# Fitting an antibody to CqsS

A proline sat in a loop of the target, flanked by leucine, glycine and methionines, while nearby helices mixed charged and nonpolar side chains. That was our site on the CAI-1 autoinducer sensor kinase/phosphatase CqsS from Desulfovibrionaceae, and the binder was an antibody Fv. Every structure and binding outcome here was computed, not measured.

The target, possibly a single domain: MRFLIVDDDESIHLFMQVILAPYGECATASTGERAVEMFARARDEGRPFDVVLMDILMPGMDGHQAAELMRAREMEDGVAEADSFKLAMITCVVDDTSVDKAFFNTRACIYIVKPLDRHKVVSELREHFII

The starting antibody: VH: EVQLVQSGAEVKKPGESLKISCKGSGYTSTYGSIAWVRQMPGKGLEWMGMILPEFSYTRYSPSFQGQVTISADKSITTAYLQWSSLKASDTAMYYCARSSEEDPTAIEYWGQGTLVTVSS VL: DIVMTQTPLSSPVTLGQPASISCRSSQSLLHSNSNNYLSWLQQRPGQPPRLLIYKASNRASGVPDRFSGSGAGTDFTLKISRVEAEDVGVYYCMQVLQYPYTFGGGTKVEIK

The predicted pose of the binder on its target:
Amino acid sequence: MRFLIVDDDESIHLFMQVILAPYGECATASTGERAVEMFARARDEGRPFDVVLMDILMPGMDGHQAAELMRAREMEDGVAEADSFKLAMITCVVDDTSVDKAFFNTRACIYIVKPLDRHKVVSELREHFII
Amino acid sequence: EVQLVQSGAEVKKPGESLKISCKGSGYTSTYGSIAWVRQMPGKGLEWMGMILPEFSYTRYSPSFQGQVTISADKSITTAYLQWSSLKASDTAMYYCARSSEEDPTAIEYWGQGTLVTVSS
Amino acid sequence: DIVMTQTPLSSPVTLGQPASISCRSSQSLLHSNSNNYLSWLQQRPGQPPRLLIYKASNRASGVPDRFSGSGAGTDFTLKISRVEAEDVGVYYCMQVLQYPYTFGGGTKVEIK
């Protein structure tokens, strides 16, 4: 299983890499722009990411826009919904309006609210059949 | 070594179209965002917009939205800035710039500039 | 759009003396990751811009250590500890927190 961890905070990269190491290989990106390029490249190389963990708040391109571009790339490639990547959004915000909009626009499986801890992350991902 | 080489200077009349280019070389594994920056004679720098070539994703400054078209051909690592109908006020130096692979907010690489002169 | 305001407009400096350039943004450039998304560019006469400083205080590759950036939030400073003849040019601050990216009006550094 291949994970793409997208967060502008490198400490989140290290934390998530340790937690997810038993479940597969991880790659990291610090911006939305970098993340979408890595996502596209992985598809071009025949080694697509299975799971994207996406922070919402990032400089420049935010996590919503990045996720939408990733979804558009799969649609362009003719990927069926059943074979599409799993998306977990990471947020500091618990506003109901913001969450509803993100679900509709990104087709995220779950939202994980910061601060993060190992048990919370693993249990959320398992509960939604991502790992 | 990353390099951005722009097309040569242009002398045009109002109403003519123009497409200038920015060809990149020396990339290892990333495409980065490509930005266009205007500098009117004796004036400062103005960010016009950017393109993420892999997705043809563009963002324009409001002042330039609808005034120019930014595009790219990733197969030849080239970005373009295009006008459908030039105005005398389009006379300026135009730079392309590329972000680093690791951080799109670090605008690390700059082309040599393309001088566009629009006069009747 | 985030408005960037630079002072002074012109900074004539004696060779070997320090120079200091201020930049103020209309909104905080501090992101929740604790980075300030402010860059400094140098444009020598007849040349394209060159990145000097990114994220307020990080020197770009090949930039001499006489250049330093500081500040946070809405107020930023570029310092040249000892101005050399090659430092003549116009210096711009640029916010890269959100699109559209925007520049300050520029500060001309010249030798008097």
């Amino acid at each position: 299983m291949r994970f793409l961890i997208v967060d502008d905070d490198e400490s989140i990269h290290l934390f998530m890499q340790v937690i997810l190491a038993p479940y597969g290989e991880c790659a990291t990106a610090s911006t939305g722009e970098r993340a979408v390029e890595m996502f596209a490249r992985a598809r071009d190389e025949g080694r697509p990411f299975d799971v994207v963990l996406m922070d919402i708040l990032m400089p420049g391109m935010d996590g919503h826009q990045a996720a939408e571009l990733m979804r558009a790339r799969e649609m362009e490639d003719g990927v069926a919904e059943a074979d599409s990547f799993k998306l977990a959004m990471i947020t500091c915000v618990v506003d109901d309006t913001s969450v509803d909009k993100a679900f509709f626009n990104t087709r995220a499986c779950i939202y994980i609210v910061k601060p993060l801890d190992r048990h919370k992350v693993v249990s959320e991902l398992r509960e939604h059949f991502i790992i | 070594e990353v390099q951005l080489v722009q097309s040569g200077a242009e002398v045009k009349k109002p109403g003519e179209s123009l497409k200038i280019s920015c060809k990149g070389s020396g990339y290892t594994s990333t495409y980065g965002s490509i930005a266009w920056v205007r500098q009117m004679p004796g004036k400062g720098l103005e960010w016009m917009g950017m393109i993420l070539p892999e997705f043809s994703y563009t963002r324009y400054s409001p002042s330039f939205q609808g005034q120019v078209t930014i595009s790219a051909d990733k197969s030849i690592t080239t970005a373009y800035l295009q006008w459908s109908s030039l105005k005398a006020s389009d006379t300026a130096m135009y730079y392309c710039a590329r972000s680093s692979e690791e951080d799109p907010t670090a605008i690390e690489y700059w082309g040599q500039g393309t001088l566009v002169t629009v006069s009747s | 759009d985030i408005v960037m305001t630079q002072t002074p407009l012109s900074s004539p400096v004696t060779l070997g003396q320090p120079a200091s350039i201020s930049c103020r943004s209309s909104q905080s450039l501090l992101h929740s990751n604790s980075n300030n998304y402010l860059s400094w560019l140098q444009q020598r006469p007849g040349q394209p811009p060159r990145l000097l400083i990114y994220k307020a205080s990080n020197r770009a590759s090949g930039v001499p250590d006489r250049f330093s950036g500081s500040g946070a939030g809405t107020d930023f400073t570029l310092k040249i500890s000892r101005v050399e003849a090659e430092d003549v040019g116009v210096y711009y601050c640029m916010q890269v927190l959100q699109y559209p990216y925007t520049f300050g009006g520029g500060t001309k550094v010249e030798i008097k």

Numbering ran sequentially along each chain. I will label antibody residues heavy-chain or light-chain and leave target residues bare. Each candidate was built on, and compared with, the best design so far: the baseline.

## Heavy-chain G32K and F55T

Heavy-chain G32 hydrogen-bonded to E37 through its backbone, and heavy-chain F55 lay against V36, A40 and L69. With lysine and threonine in their places, predicted affinity stood far below the baseline. No reliable pose emerged, and the damage could have come from either mutation.

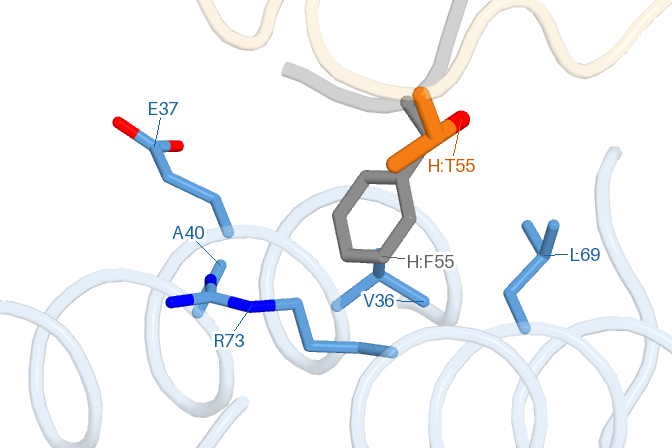
Heavy-chain F55T near V36, A40 and L69, with the old side chain gray, the new one orange and target residues blue. In every panel, a dashed line is a polar contact in that particular model; some don't hold up in repeat predictions, and the text doesn't count them.

## Heavy-chain Y31N and light-chain Y37F

Heavy-chain Y31 rested on E37, and light-chain Y37 on P59. Changing them to asparagine and phenylalanine severely compromised predicted affinity. The antibody could not be placed with confidence, so the missing ring, the missing hydroxyl or both may have mattered.

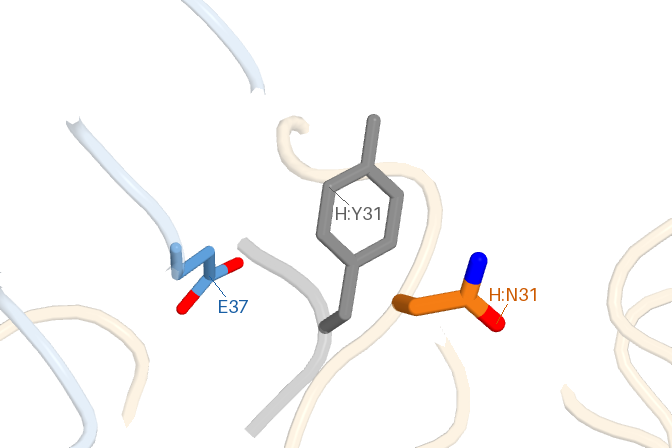
Heavy-chain Y31N beside E37.

## Heavy-chain F55L

Next, leucine alone replaced the ring that covered V36, A40 and L69. The predicted outcome was a large loss of affinity, without a dependable pose. Hydrophobicity was apparently not enough; this patch probably needed the reach of an aromatic ring.

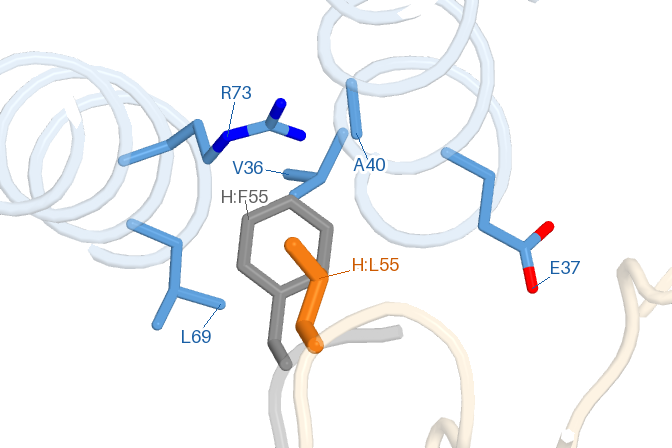
Heavy-chain F55L near V36, A40 and L69.

## Heavy-chain G32R

Here arginine replaced the glycine whose backbone bonded to E37. Computed affinity fell far below the baseline, and the pose was uncertain. Arginine can pair with glutamate, but this close approach may have left no room for a long side chain, which would also fit the earlier lysine candidate.

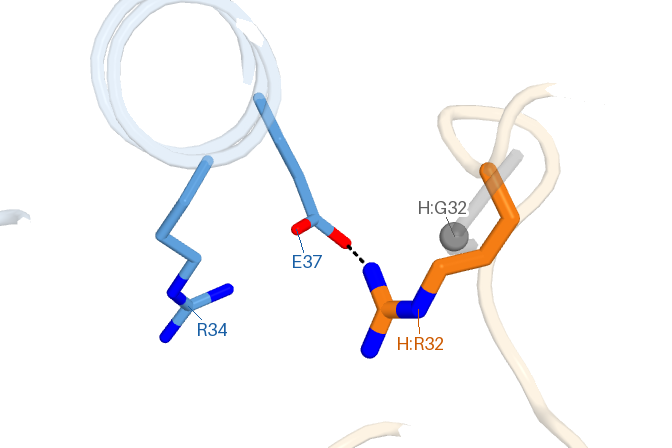
Heavy-chain G32R with R34 and E37.

## Heavy-chain P104A

In CDR-H3, heavy-chain P104 leaned on T31. The mutation to alanine boosted predicted affinity, giving us a new baseline. Alanine still touched T31, so the contacts did not explain the gain; perhaps the loop settled better without proline's constraint.

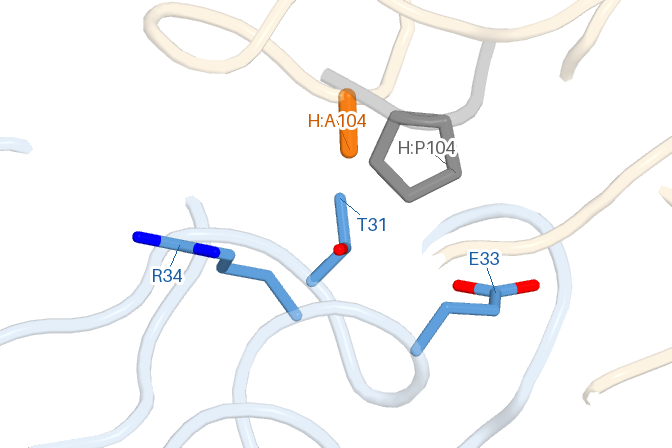
Heavy-chain P104A near T31, E33 and R34.

## Light-chain H31L

In CDR-L1, light-chain H31 hydrogen-bonded to D8 and touched L57 and M58. For leucine, the prediction was a large gain of affinity, and this mutation was carried forward too.

Leucine nestled against L57, M58 and P59. Light-chain N33 let go of D8, while light-chain S34 bonded to that aspartate and light-chain N35 to its backbone. A nonpolar side chain probably suited the greasy loop better, with neighbours supplying the hydrogen bonds.

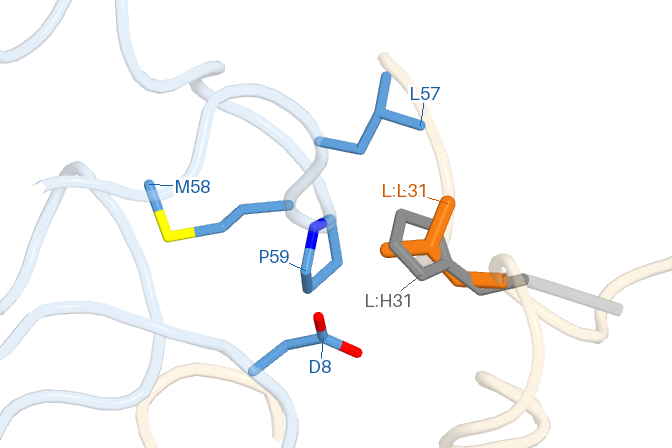
Light-chain H31L with D8, L57, M58 and P59.

## Heavy-chain A106I and light-chain N33G

Neither heavy-chain A106 nor light-chain N33 now touched the target consistently. With isoleucine and glycine there, modelled affinity stood above the baseline, and both were kept.

Isoleucine made no lasting contact, and glycine only grazed D9. Elsewhere, heavy-chain E54 and F55 reached R73, while light-chain S34 lost D8 and D9. The benefit may have been indirect, and neither mutation could claim it alone.

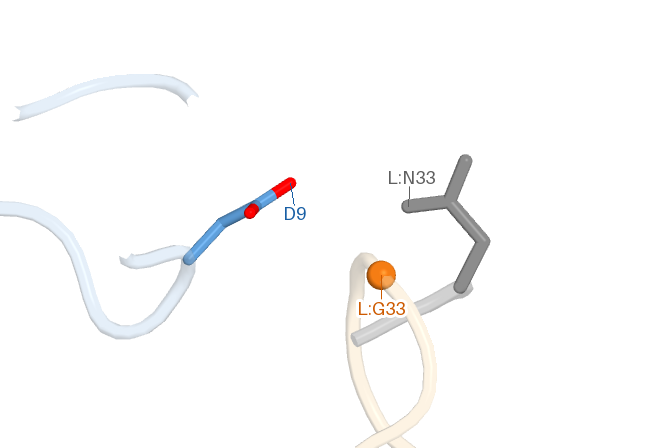
Light-chain N33G beside D9.

## Light-chain Y99N

Light-chain Y99 hydrogen-bonded to E33 and lay against G60. Asparagine compromised predicted affinity and was dropped. It merely brushed G60 and missed E33, and the new R73 contacts disappeared. Heavy-chain E101 gained salt bridges to R34 and R41, but these apparently could not replace tyrosine's reach.

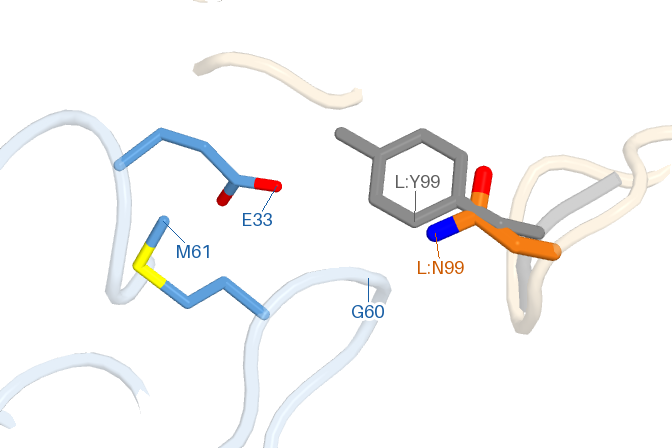
Light-chain Y99N with E33, G60 and M61.

## Heavy-chain D103E

Heavy-chain D103 only skimmed S30 and T31. For glutamate, the predicted outcome was essentially unchanged affinity, so the baseline stayed. The longer acid skimmed the same residues, suggesting that its length mattered little here.

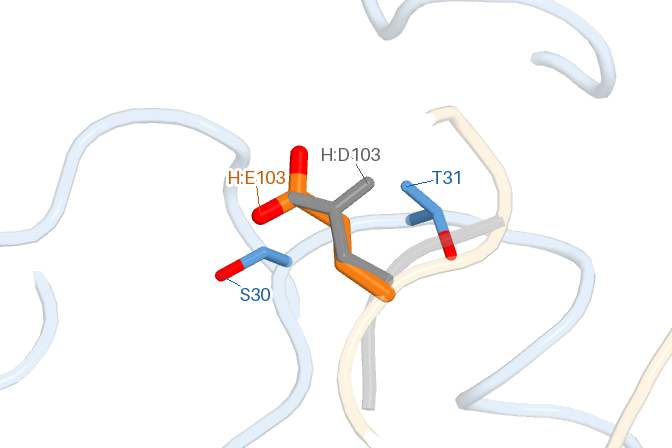
Heavy-chain D103E near S30 and T31.

## Light-chain S32K

Light-chain S32 hydrogen-bonded to D8. With lysine there, computed affinity stood about level with the baseline, and serine remained.

Yet lysine formed salt bridges with D7, D8 and D55, bonded to the L57 backbone and touched C92. Why no gain? Repulsion from nearby K114, and the cost of stripping water from charges, may have cancelled the benefit.

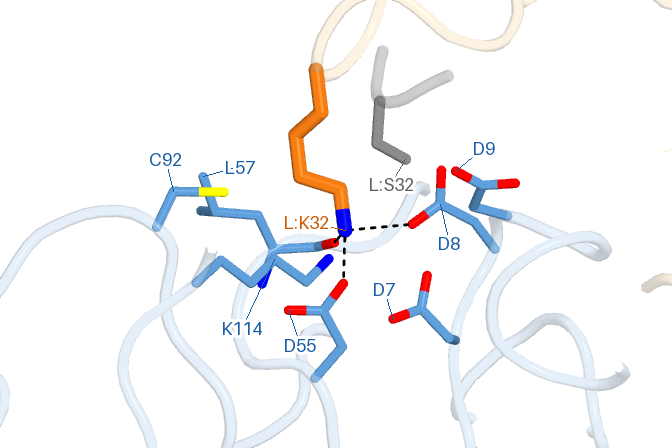
Light-chain S32K among D7, D8, D55, L57 and K114.

## Heavy-chain A104P and light-chain L31H

Heavy-chain A104 touched T31 and E33, while light-chain L31 covered L57, M58 and P59. Restoring proline and histidine sharply compromised predicted affinity. Proline kept alanine's contacts; histidine regained its bond to D8 but missed P59. This agreed with the single mutations, and suggested that nonpolar packing outweighed that hydrogen bond.

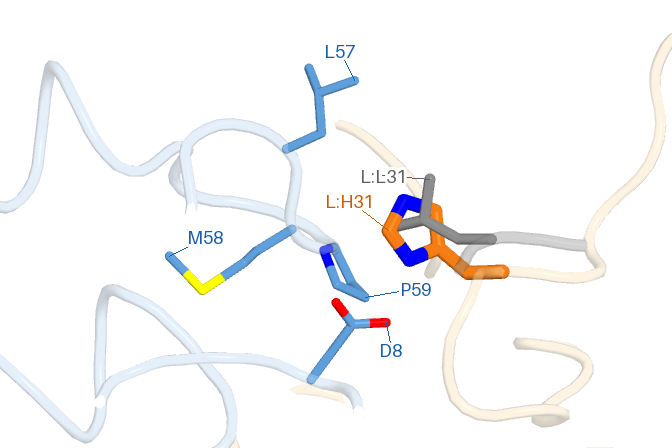
Light-chain L31H with D8, L57, M58 and P59.

## Heavy-chain L52Y and light-chain G33Y

Heavy-chain L52 sat against E33 and E37, and light-chain G33 grazed D9. With tyrosine at both positions, the prediction was a loss of affinity.

The heavy-chain tyrosine kept leucine's partners, the light-chain one found no steady partner, and heavy-chain E54 lost its packing against A40 and R73. Extra bulk at either position may have shifted the fit.

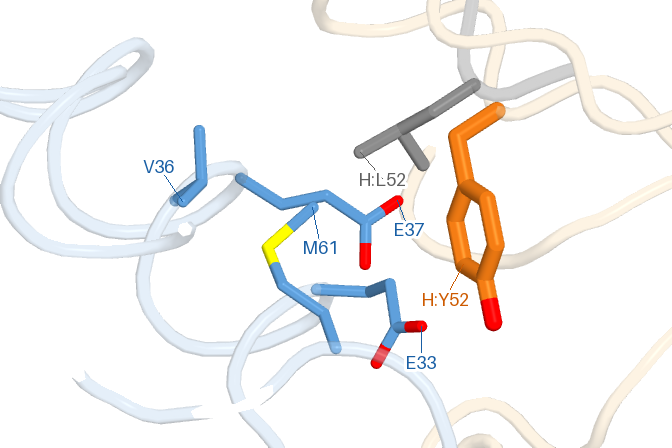
Heavy-chain L52Y near E33, V36, E37 and M61.

## Heavy-chain Y31R and L52R

Heavy-chain Y31 by now rested on R41, and heavy-chain L52 still met E33 and E37. With both changed to arginine, predicted affinity stood far below the baseline. No trustworthy pose remained to explain it, though repulsion from R41 or crowding near the glutamates seemed plausible.

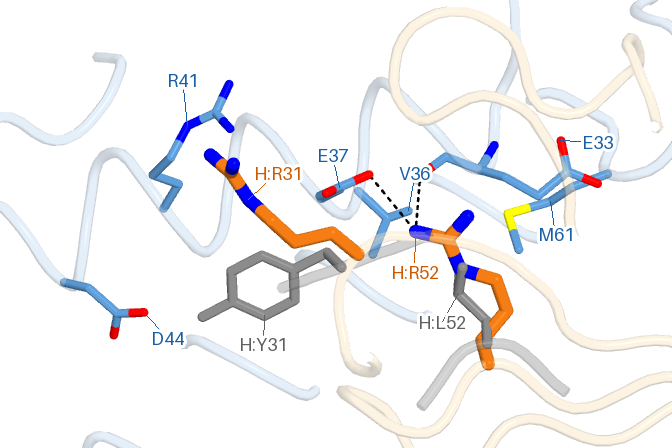
Heavy-chain L52R and Y31R with the target's E33, E37, R41 and D44.

## Heavy-chain F55Y and light-chain N35R

Heavy-chain F55 contacted V36, A40, L69 and R73, and light-chain N35 bonded to the D8 backbone. Tyrosine and arginine together left predicted affinity about the same, and neither was kept.

Tyrosine held the nonpolar patch and bonded to the V36 backbone, but lost R73. Arginine kept the backbone bond and added salt bridges to D8 and D9. Gains and losses may have balanced, and the result fitted a preference for an aromatic ring on that patch.

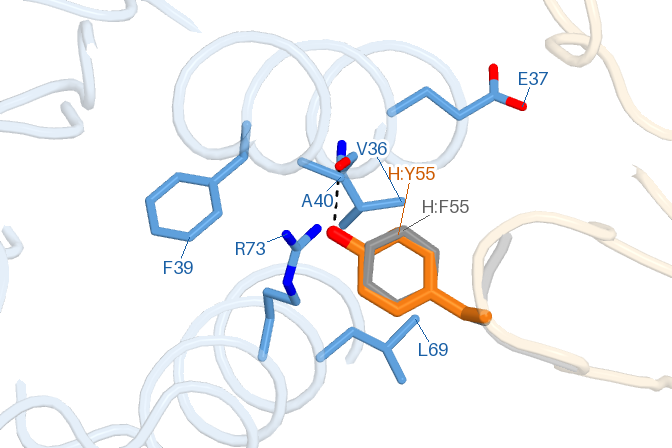
Heavy-chain F55Y near V36, A40, L69 and R73.

## Heavy-chain P104A and A106I with light-chain H31L and N33G

These mutations made up the best design, which had a confidently modelled interface and predicted affinity far above the start.

Its sequence: VH: EVQLVQSGAEVKKPGESLKISCKGSGYTSTYGSIAWVRQMPGKGLEWMGMILPEFSYTRYSPSFQGQVTISADKSITTAYLQWSSLKASDTAMYYCARSSEEDATIIEYWGQGTLVTVSS VL: DIVMTQTPLSSPVTLGQPASISCRSSQSLLLSGSNNYLSWLQQRPGQPPRLLIYKASNRASGVPDRFSGSGAGTDFTLKISRVEAEDVGVYYCMQVLQYPYTFGGGTKVEIK

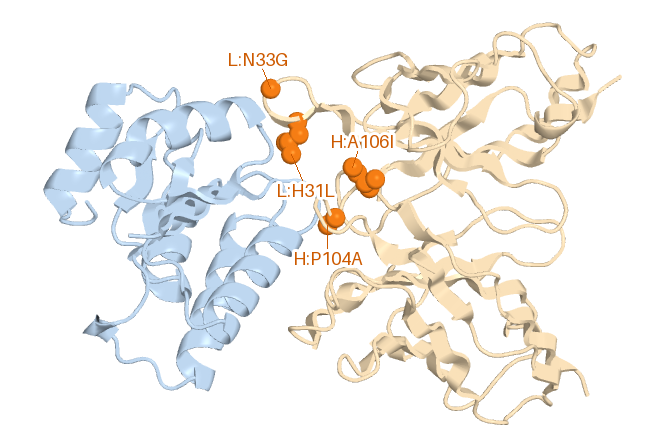
The final complex, with the target pale blue, the binder pale orange and side chains that differ from the start as orange spheres.

So what did this target want? Most clearly, the predictions favored nonpolar leucine at light-chain 31 against L57, M58 and P59, with polar neighbours serving D8. They also favored alanine over proline at heavy-chain 104, an aromatic ring at heavy-chain 55 over V36, A40 and L69, glycine at heavy-chain 32 beside E37, and tyrosine at light-chain 99 spanning E33 and G60. Heavy-chain I106 and light-chain G33 were supported only as a pair.

The predictions argued against shrinking those aromatic residues or putting a long, basic side chain at heavy-chain 32. Replacing heavy-chain Y31 or L52 looked risky too, though only paired mutations tested that. Extra salt bridges, however attractive, did not by themselves promise better predicted binding.